A methionine in a loop of the target, restriction alleviation protein Lar from Eubacteriales, sits among the CDR-H2 side chains of an antibody Fv. The rest of the site takes in strands that mix hydrophobic and acidic residues, an N-terminal helix and a tyrosine near the C-terminus.

Target sequence: MEIYEMIDLQDCPRCLGPSLLEEVDHGFYVTCMDCGCQSATFRYNNDEDKLEAAKKTAELWNTGKVIYTGYGD

Starting design: VH: QVQLVQSGAEVKKPGASVKVSCKASGYTFKYHVIHWVRQAPGQGLEWMGYIDPKSGYTKYNEKFKGKATMTSDTSASTAYMELSSLRSDDTAVYYCARFLFLSLSKVYWGQGTTVTVSS VL: DIVMTQSPSTLSASVGDRVTITCKASQSVGRNLAWYQQKPGKAPKLLISDATTLQSGVPSRFSGSGSGTEFTLTISSLQPDDFATYFCQQGLGNRVTFGQGTKLEIK

Co-folded model of the target and the binder:
């Protein structure tokens, strides 16, 4: 079962646009596909911690913890 | 292996339209954004926008709004880009690509589709 | 949009030369910068991600440096296979821009 199937994301806490989970360099973040805001990146060290890192990242997003919006519209 | 295979070259007259396809394999299509990028002869790369196959959401570079329409068919693992009201300066190679926004890693490009618009 | 400006636009060099290509962003992109190599008739090939991370299968003579607004691609000893066009790319804010390209030609 892919990580993406195990993770539920709310719509963007800023603009209600669709959310995207991305994996980058042993970590995950969520970004809004409309406004481009994003969560902090939660990293993992071992493959067995990968799903938990994705879940923690989703929790940040789903509770409105966004850290960045500074790029062009 | 992740692979993006595009439809073949097209020759069109001004005023026509064209629809380019991009068939994905080697991954679960609906979970990854498809970008479209054009390259006019002898010119650089120009980002046109992207589509999210899961939601159908599209984001366009303002330059291509009204010119390009991006769609997808999740059951066929295929993204499409239609160009309308073709002009000679629409002559270019059109690429589909899969890449991540933050990291710009795990990048996969289609082979490109040459669209030639001539009278 | 974030404008990516490359210099030089064209660079003539010989096999064995050390070459440097620069990419400047109109505002900070942090480390969100990729370098591509493109040969005529081919799709771009990713060389460097995250400003400095060399991609698998890319020769170690390629290196990237920089952060924020200024970035550099260096080829330490130019080989015949390296004559191509090079582009930088950024994607912050879910909007992508490319540098205009640097054509590296044989002298």
């Amino acid at each position: 079962m892919e990580i993406y199937e195990m993770i539920d994301l709310q719509d963007c806490p800023r603009c209600l646009g669709p959310s995207l989970l991305e994996e980058v360099d042993h970590g995950f973040y969520v970004t809004c596909m409309d406004c481009g805001c994003q969560s902090a990146t939660f990293r993992y060290n071992n493959d067995e911690d990968k799903l938990e890192a994705a879940k923690k990242t989703a929790e940040l997003w789903n509770t409105g913890k966004v850290i960045y919006t500074g790029y062009g519209d | 292996q992740v692979q993006l295979v595009q439809s073949g070259a097209e020759v069109k007259k001004p005023g026509a339209s064209v629809k380019v396809s991009c068939k994905a394999s080697g991954y679960t299509f609906k979970y990854h954004v498809i970008h479209w990028v054009r390259q006019a002869p002898g010119q650089g790369l120009e980002w046109m926008g992207y589509i999210d196959p899961k939601s159908g959401y599209t984001k366009y570079n303002e330059k291509f709004k009204g010119k390009a329409t991006m769609t997808s068919d999740t059951s066929a693992s295929t993204a499409y880009m239609e160009l309308s009201s073709l002009r000679s300066d629409d002559t270019a190679v059109y690429y589909c690509a899969r890449f991540l926004f933050l990291s710009l890693s795990k990048v996969y490009w289609g082979q490109g589709t040459t669209v030639t618009v001539s009278s | 949009d974030i404008v990516m400006t490359q210099s030089p636009s064209t660079l003539s060099a010989s096999v064995g030369d050390r070459v440097t290509i620069t990419c400047k962003a109109s505002q900070s992109v942090g480390r969100n910068l990729a370098w591509y190599q493109q040969k005529p008739g081919k799709a771009p090939k990713l060389l460097i991600s995250d400003a400095t991370t060399l991609q698998s299968g890319v020769p170690s003579r390629f290196s990237g440096s920089g952060s924020g607004t200024e970035f550099t691609l260096t080829i330490s000893s130019l080989q015949p296979d390296d004559f191509a066009t090079y582009f930088c790319q950024q994607g912050l804010g879910n909007r992508v821009t490319f540098g205009q390209g640097t054509k590296l030609e044989i002298k």

All structures and mutation effects here are computed, not measured. Binder residues carry the prefix H: for the heavy chain or L: for the light chain, and target residues carry none. Numbering runs sequentially along each chain.

At the start, H:Tyr50, H:Asp52 and H:Tyr57 surround that methionine, Met33. CDR-H1 meets Glu2, Tyr4 and Glu5, while CDR-H3 lies along Leu20, Glu22, Val24 and Tyr29. The light chain reaches Thr31, Cys32 and Tyr71. Each step is made from, and compared with, the working design, meaning the best one so far.

Step 1. Introduced into this binder, H:T28R is a large setback for predicted binding. In CDR-H1, H:Thr28 rests against Glu2 and hydrogen-bonds to it. Arginine might seem a natural partner for a glutamate, but the variant cannot be placed reliably on the target. The long side chain may not fit where a short hydroxyl reaches.

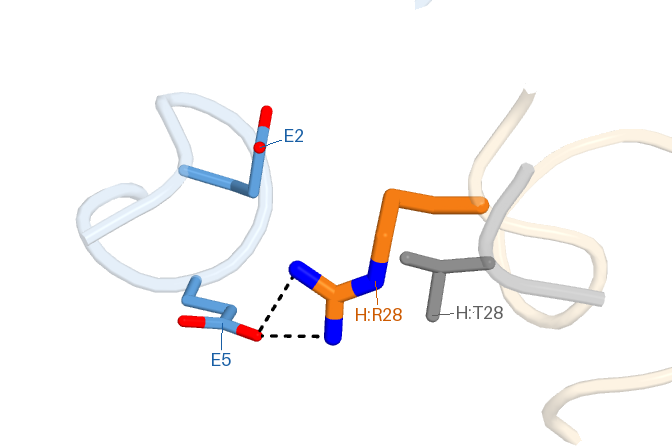
Close-up of H:T28R near Glu2 and Glu5, with the old side chain in gray, the new one in orange and target residues in blue. Each close-up shows one of several predicted models, with close polar atoms joined by dashes; the text follows the consensus of the predictions, so the two can differ.

Step 2. Due to L:N94H, the modelled interaction is severely undermined. L:Asn94 in CDR-L3 hydrogen-bonds to Thr31 and the backbone of Cys32, and with histidine no dependable pose emerges. In these surroundings, the ring probably cannot reproduce the geometry of the smaller amide.

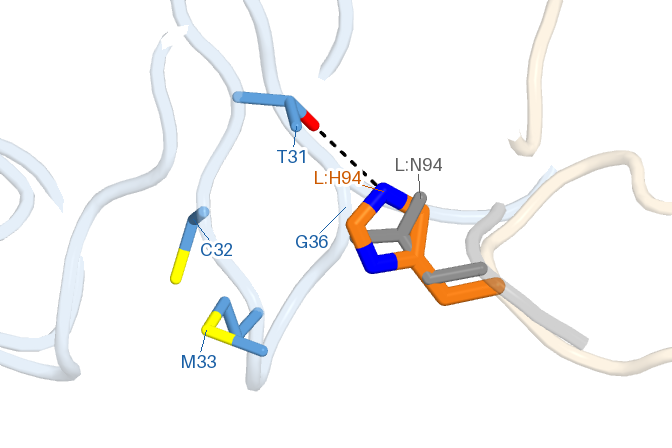
Close-up of L:N94H with Thr31, Cys32, Met33 and Gly36.

Step 3. In silico, the H:K30A variant's affinity declines relative to the working design. H:Lys30 in CDR-H1 has no persistent partner on the target, and the alanine variant's placement is uncertain, so contacts do not explain the loss. General attraction between lysine and this acidic target is one possibility.

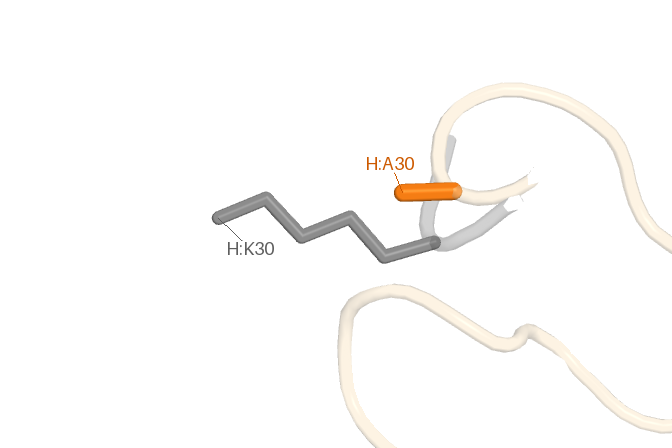
Close-up of H:K30A, with no target residue near enough to be drawn.

Step 4. The complex formed by the target and the binder bearing H:K106S is likely about as tight as with the working design. H:Lys106 in CDR-H3 only grazes Glu23, and serine makes no lasting contact, which suggests that the lysine contributes little. The mutation is not kept.

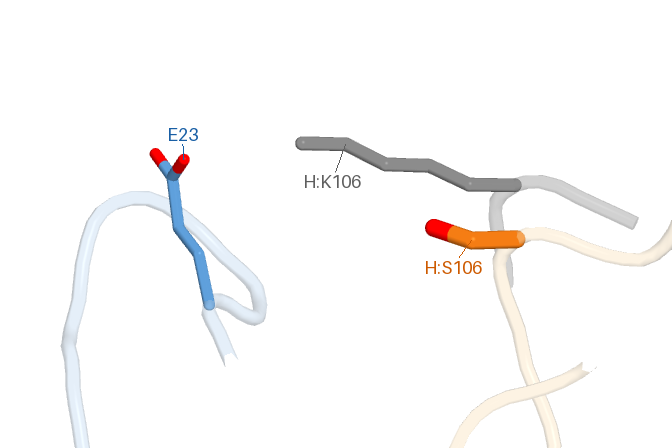
Close-up of H:K106S with Glu23.

Step 5. Assuming the binder acquires H:Y57D, H:L100I and L:L92I, the complex is expected to be far less stable. Beforehand, H:Tyr57 lies against Pro18, Met33 and Asp34 and hydrogen-bonds to the last, H:Leu100 leans on Glu22, and L:Leu92 meets Tyr71. The variant has no trustworthy pose. Trading an aromatic ring for a carboxylate beside Asp34 is a plausible cause, but the three effects cannot be separated.

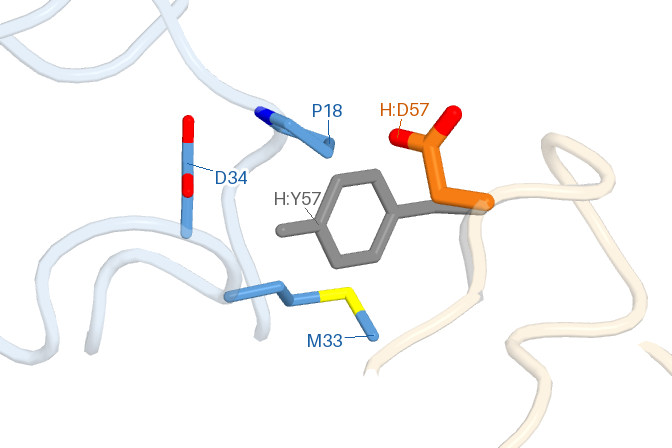
Close-up of H:Y57D with Pro18, Met33 and Asp34, the variant laid onto the working design's pose.

Step 6. The change is L:R95P, and the predicted verdict is strongly destabilizing for binding. L:Arg95 holds no steady contact with the target, and the variant's binding mode is unresolved, leaving no direct explanation. Proline removes a positive charge and restricts the backbone, which could displace the neighbouring L:Asn94.

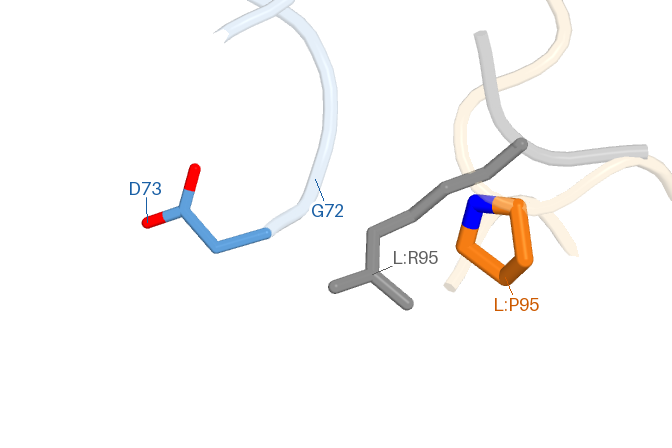
Close-up of L:R95P with Gly72 and Asp73, the variant laid onto the working design's pose.

Step 7. Introduced together, H:Y57K, H:L102V and L:N94Q are a major setback for predicted binding. H:Leu102 normally sits against Val24 and Tyr29, with a backbone hydrogen bond to Tyr29. The variant shortens this side chain, removes the ring over Met33 and lengthens the amide that reaches Thr31. It finds no convincing position on the target, and any of the three mutations could be responsible.

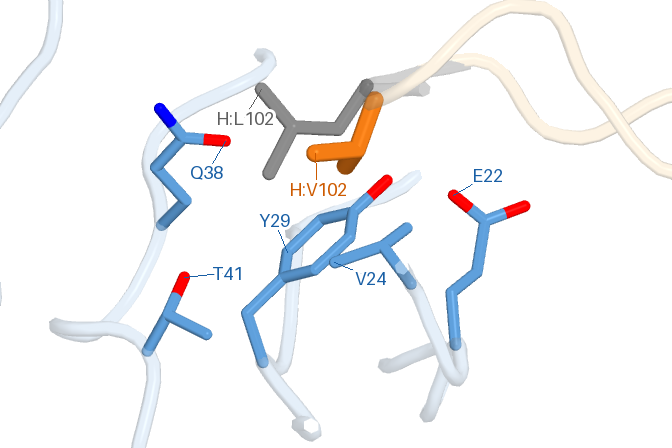
Close-up of H:L102V with Glu22, Val24, Tyr29, Gln38 and Thr41, the variant laid onto the working design's pose.

Step 8. Due to H:H32F, the computed interaction is weakened. H:His32 in CDR-H1 rests against Tyr4 of the helix, whereas the phenylalanine's contacts cannot be assigned. An aromatic ring alone is apparently not enough, and histidine's smaller size or polarity may matter.

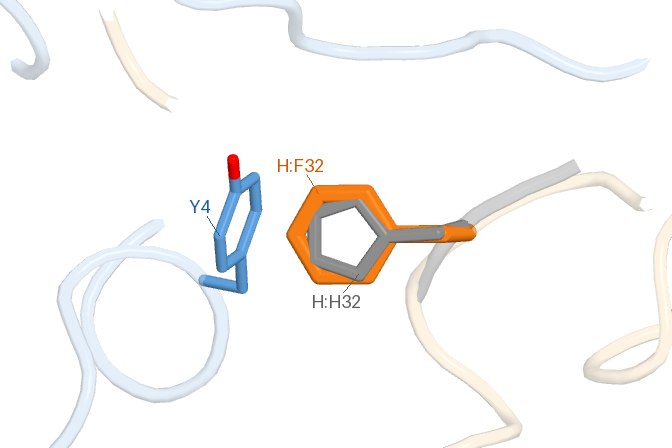
Close-up of H:H32F with Tyr4, the variant laid onto the working design's pose.

Step 9. In silico, the H:L102I variant's affinity is on par with the working design. Isoleucine preserves the packing against Val24 and Tyr29 and the backbone hydrogen bond to Tyr29, and it also reaches Gln38. This hydrophobic patch seems to accept either isomer, and the added contact brings no evident gain. Leucine stays.

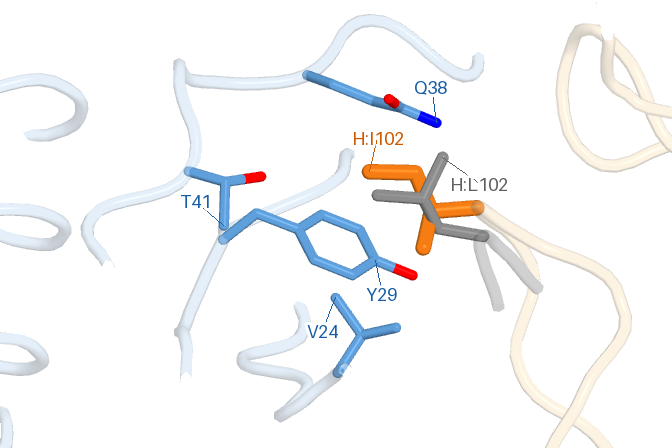
Close-up of H:L102I with Val24, Tyr29, Gln38 and Thr41.

Step 10. The complex with the binder bearing L:R95G is predicted to be much looser than with the working design. Contacts again give no answer, since the arginine has no regular partner and the variant has no reliable pose. Flexible glycine and rigid proline both fare badly, so arginine may support the shape of CDR-L3 or supply useful charge near Asp73.

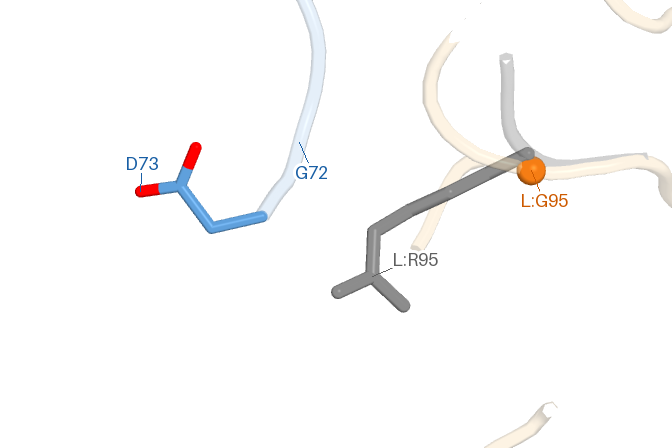
Close-up of L:R95G with Gly72 and Asp73, the variant laid onto the working design's pose.

Step 11. Assuming the binder acquires H:S103R, the complex is expected to be less stable. H:Ser103 in CDR-H3 lies against Val24, and the arginine variant cannot be positioned with confidence. A bulky, charged group is probably a poor match for close packing against valine, even on an acidic target.

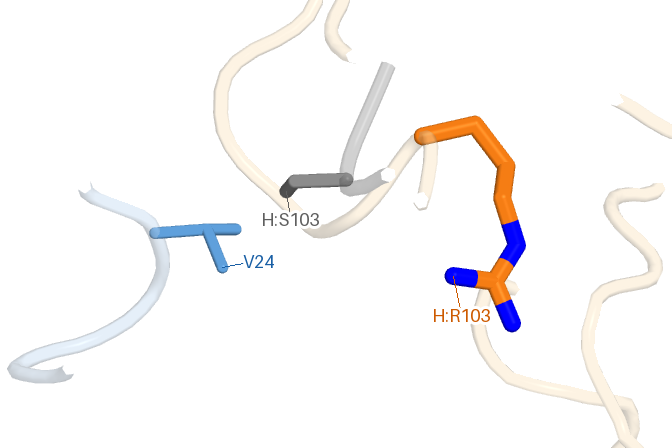
Close-up of H:S103R with Val24.

Step 12. The change is L:G93R, and the predicted verdict is neutral for binding. L:Gly93 only skims Gly36 and Tyr71, and arginine extends this faint contact to Asp34, Cys35 and Tyr68. Elsewhere, L:Leu92 gains packing against Gly70, but H:Tyr57 loses its hydrogen bond and packing with Asp34, and L:Ile2 leaves Tyr71. The gains and losses may cancel, and glycine is retained.

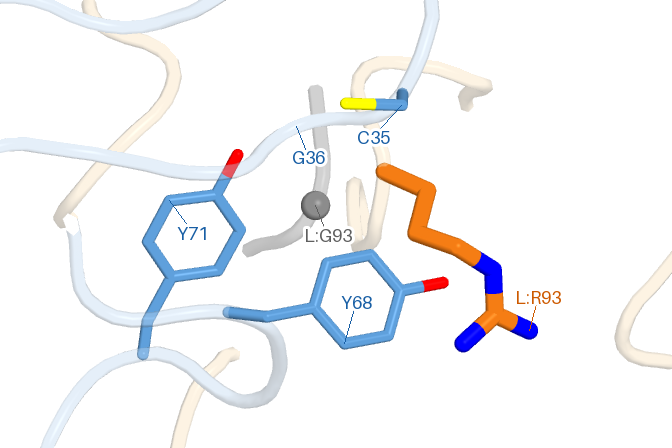
Close-up of L:G93R with Cys35, Gly36, Tyr68 and Tyr71.

Step 13. Introduced into this binder, H:T28S, H:K59T and H:L100D are a large setback for modelled binding. The original residues engage Glu2, the backbone of Asp34 and Glu22, respectively, and the variant settles into no clear pose. Aspartate could be repelled by Glu22, and threonine may be too short to replace the hydrogen bond of H:Lys59, but neither idea is tested alone.

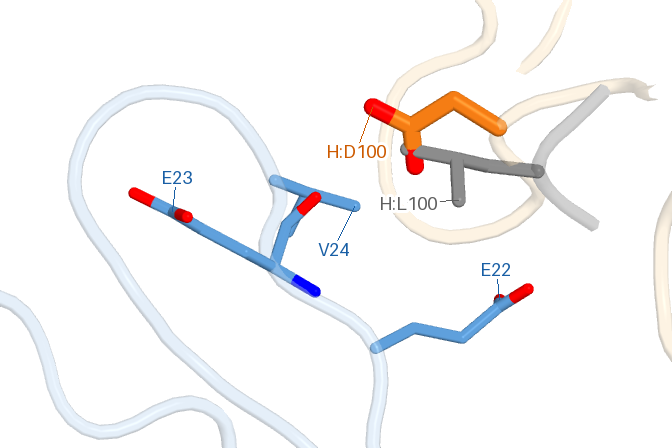
Close-up of H:L100D with Glu22, Glu23 and Val24, the variant laid onto the working design's pose.

Step 14. Due to H:K106R, the predicted interaction is undermined. The lysine's glancing contact with Glu23 gives way to an uncertain pose. Since serine is tolerated and arginine is not, positive charge seems to earn little here, and the larger guanidinium group may be hard to accommodate.

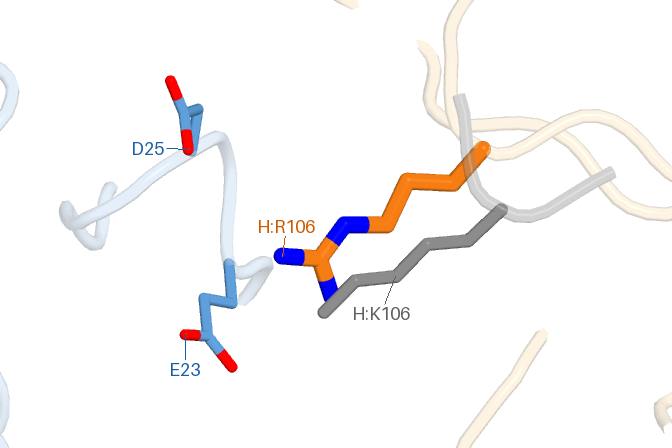
Close-up of H:K106R with Glu23 and Asp25.

Step 15. In silico, the affinity of the variant with H:L100P, H:K106E and L:N94H improves greatly over the working design, and all three mutations are carried forward. H:Pro100 sits against Val24, where leucine had leaned on Glu22, and H:Glu106 lightly brushes Glu23, Val24 and Asp25. L:His94 trades the asparagine's hydrogen bonds for one to the backbone of Asp34, and lies against Met33, Asp34 and Tyr71. Nearby, H:Phe101 gains packing with Thr31 and Met33, and H:Leu102 with Gln38. H:Tyr57 loses its packing with Asp34, and H:Lys59 its hydrogen bond to that residue's backbone.

Proline may hold CDR-H3 in a shape that seats its hydrophobic neighbours better, although no single mutation can take the credit. L:N94H alone is strongly unfavorable in step 2, so its effect appears to depend on the accompanying CDR-H3 changes.

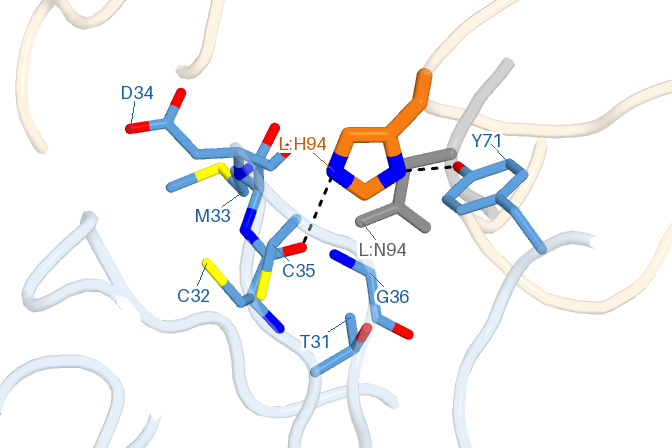
Close-up of L:N94H with Thr31 through Gly36 and Tyr71.

Step 16. The complex with the binder bearing H:Y31M is predicted to be about as tight as with the new working design. H:Tyr31 lies against Glu2, Tyr4 and Glu5 and here also hydrogen-bonds to Glu5. Methionine keeps Tyr4 and reaches Leu21, while H:Thr28, H:Lys30 and H:Lys54 also close in on Tyr4. The new packing may offset the lost polar contacts. Tyrosine stays.

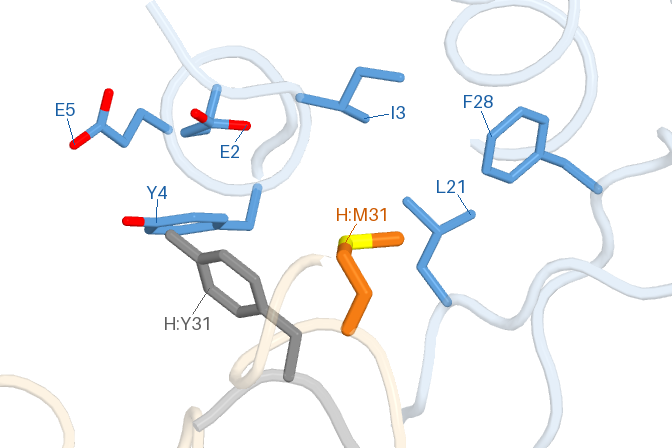
Close-up of H:Y31M with Glu2, Ile3, Tyr4, Glu5, Leu21 and Phe28.

Step 17. Assuming the binder acquires H:F101L, the complex is expected to be more stable, and the mutation is kept. Leucine retains the phenylalanine's packing with Leu20, Thr31 and Met33 and its backbone hydrogen bond to Glu22, and now rests against Glu22 as well. H:Lys54 gains a hydrogen bond to the backbone of Tyr4, and H:Lys59 regains its own to the backbone of Asp34, while H:Thr28 loses its bond to Glu2. The smaller side chain may let the heavy chain settle more closely onto the target.

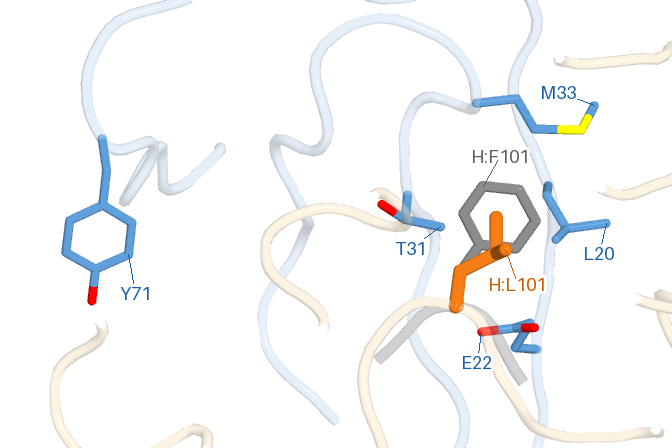
Close-up of H:F101L with Leu20, Glu22, Thr31, Met33 and Tyr71.

The best design overall carries H:L100P, H:F101L, H:K106E and L:N94H. It is predicted to bind far better than the starting design, and its interface is modelled with confidence.

Final design: VH: QVQLVQSGAEVKKPGASVKVSCKASGYTFKYHVIHWVRQAPGQGLEWMGYIDPKSGYTKYNEKFKGKATMTSDTSASTAYMELSSLRSDDTAVYYCARFPLLSLSEVYWGQGTTVTVSS VL: DIVMTQSPSTLSASVGDRVTITCKASQSVGRNLAWYQQKPGKAPKLLISDATTLQSGVPSRFSGSGSGTEFTLTISSLQPDDFATYFCQQGLGHRVTFGQGTKLEIK

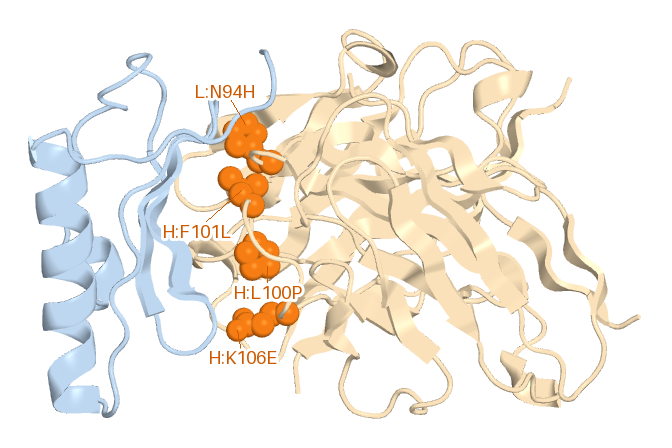
The whole final complex, with the target in pale blue, the binder in pale orange and side chains that differ from the start as orange spheres.

On the target's strands, the predictions favor a CDR-H3 with compact, largely aliphatic side chains. H:Pro100 and the small H:Ser103 meet Val24, H:Leu101 covers Leu20, Glu22, Thr31 and Met33, and H:Leu102 lies against Tyr29, Thr31 and Gln38. Isoleucine does as well at H:102 in the starting background. Backbone hydrogen bonds to Glu22 and Tyr29 anchor the loop, and H:Glu106 bonds to the backbone of Asp25.

Around Met33, the favored design keeps the cradle of H:Tyr50, H:Asp52 and H:Tyr57, with H:Lys59 reaching the backbone of Asp34. L:His94 ends up against Met33 and Gly36, hydrogen-bonded to the backbones of Cys32 and Gly36, but it is favored only in the company of H:L100P and H:K106E. At the helix, tyrosine or methionine serves at H:31, H:Lys54 reaches the backbone of Tyr4, and H:Lys30 forms a salt bridge with Glu5 in the final model.

The predictions argue against adding arginine simply because the target is acidic, since it is unfavorable at H:28, H:103 and H:106 and merely neutral at L:93. They also disfavor alanine at H:30, phenylalanine at H:32, and glycine or proline at L:95. Charged replacements for H:Tyr57 and aspartate at H:100 are suspect, though they appear only in combinations. Overall, close fit and backbone hydrogen bonds seem to count for more here than added positive charge.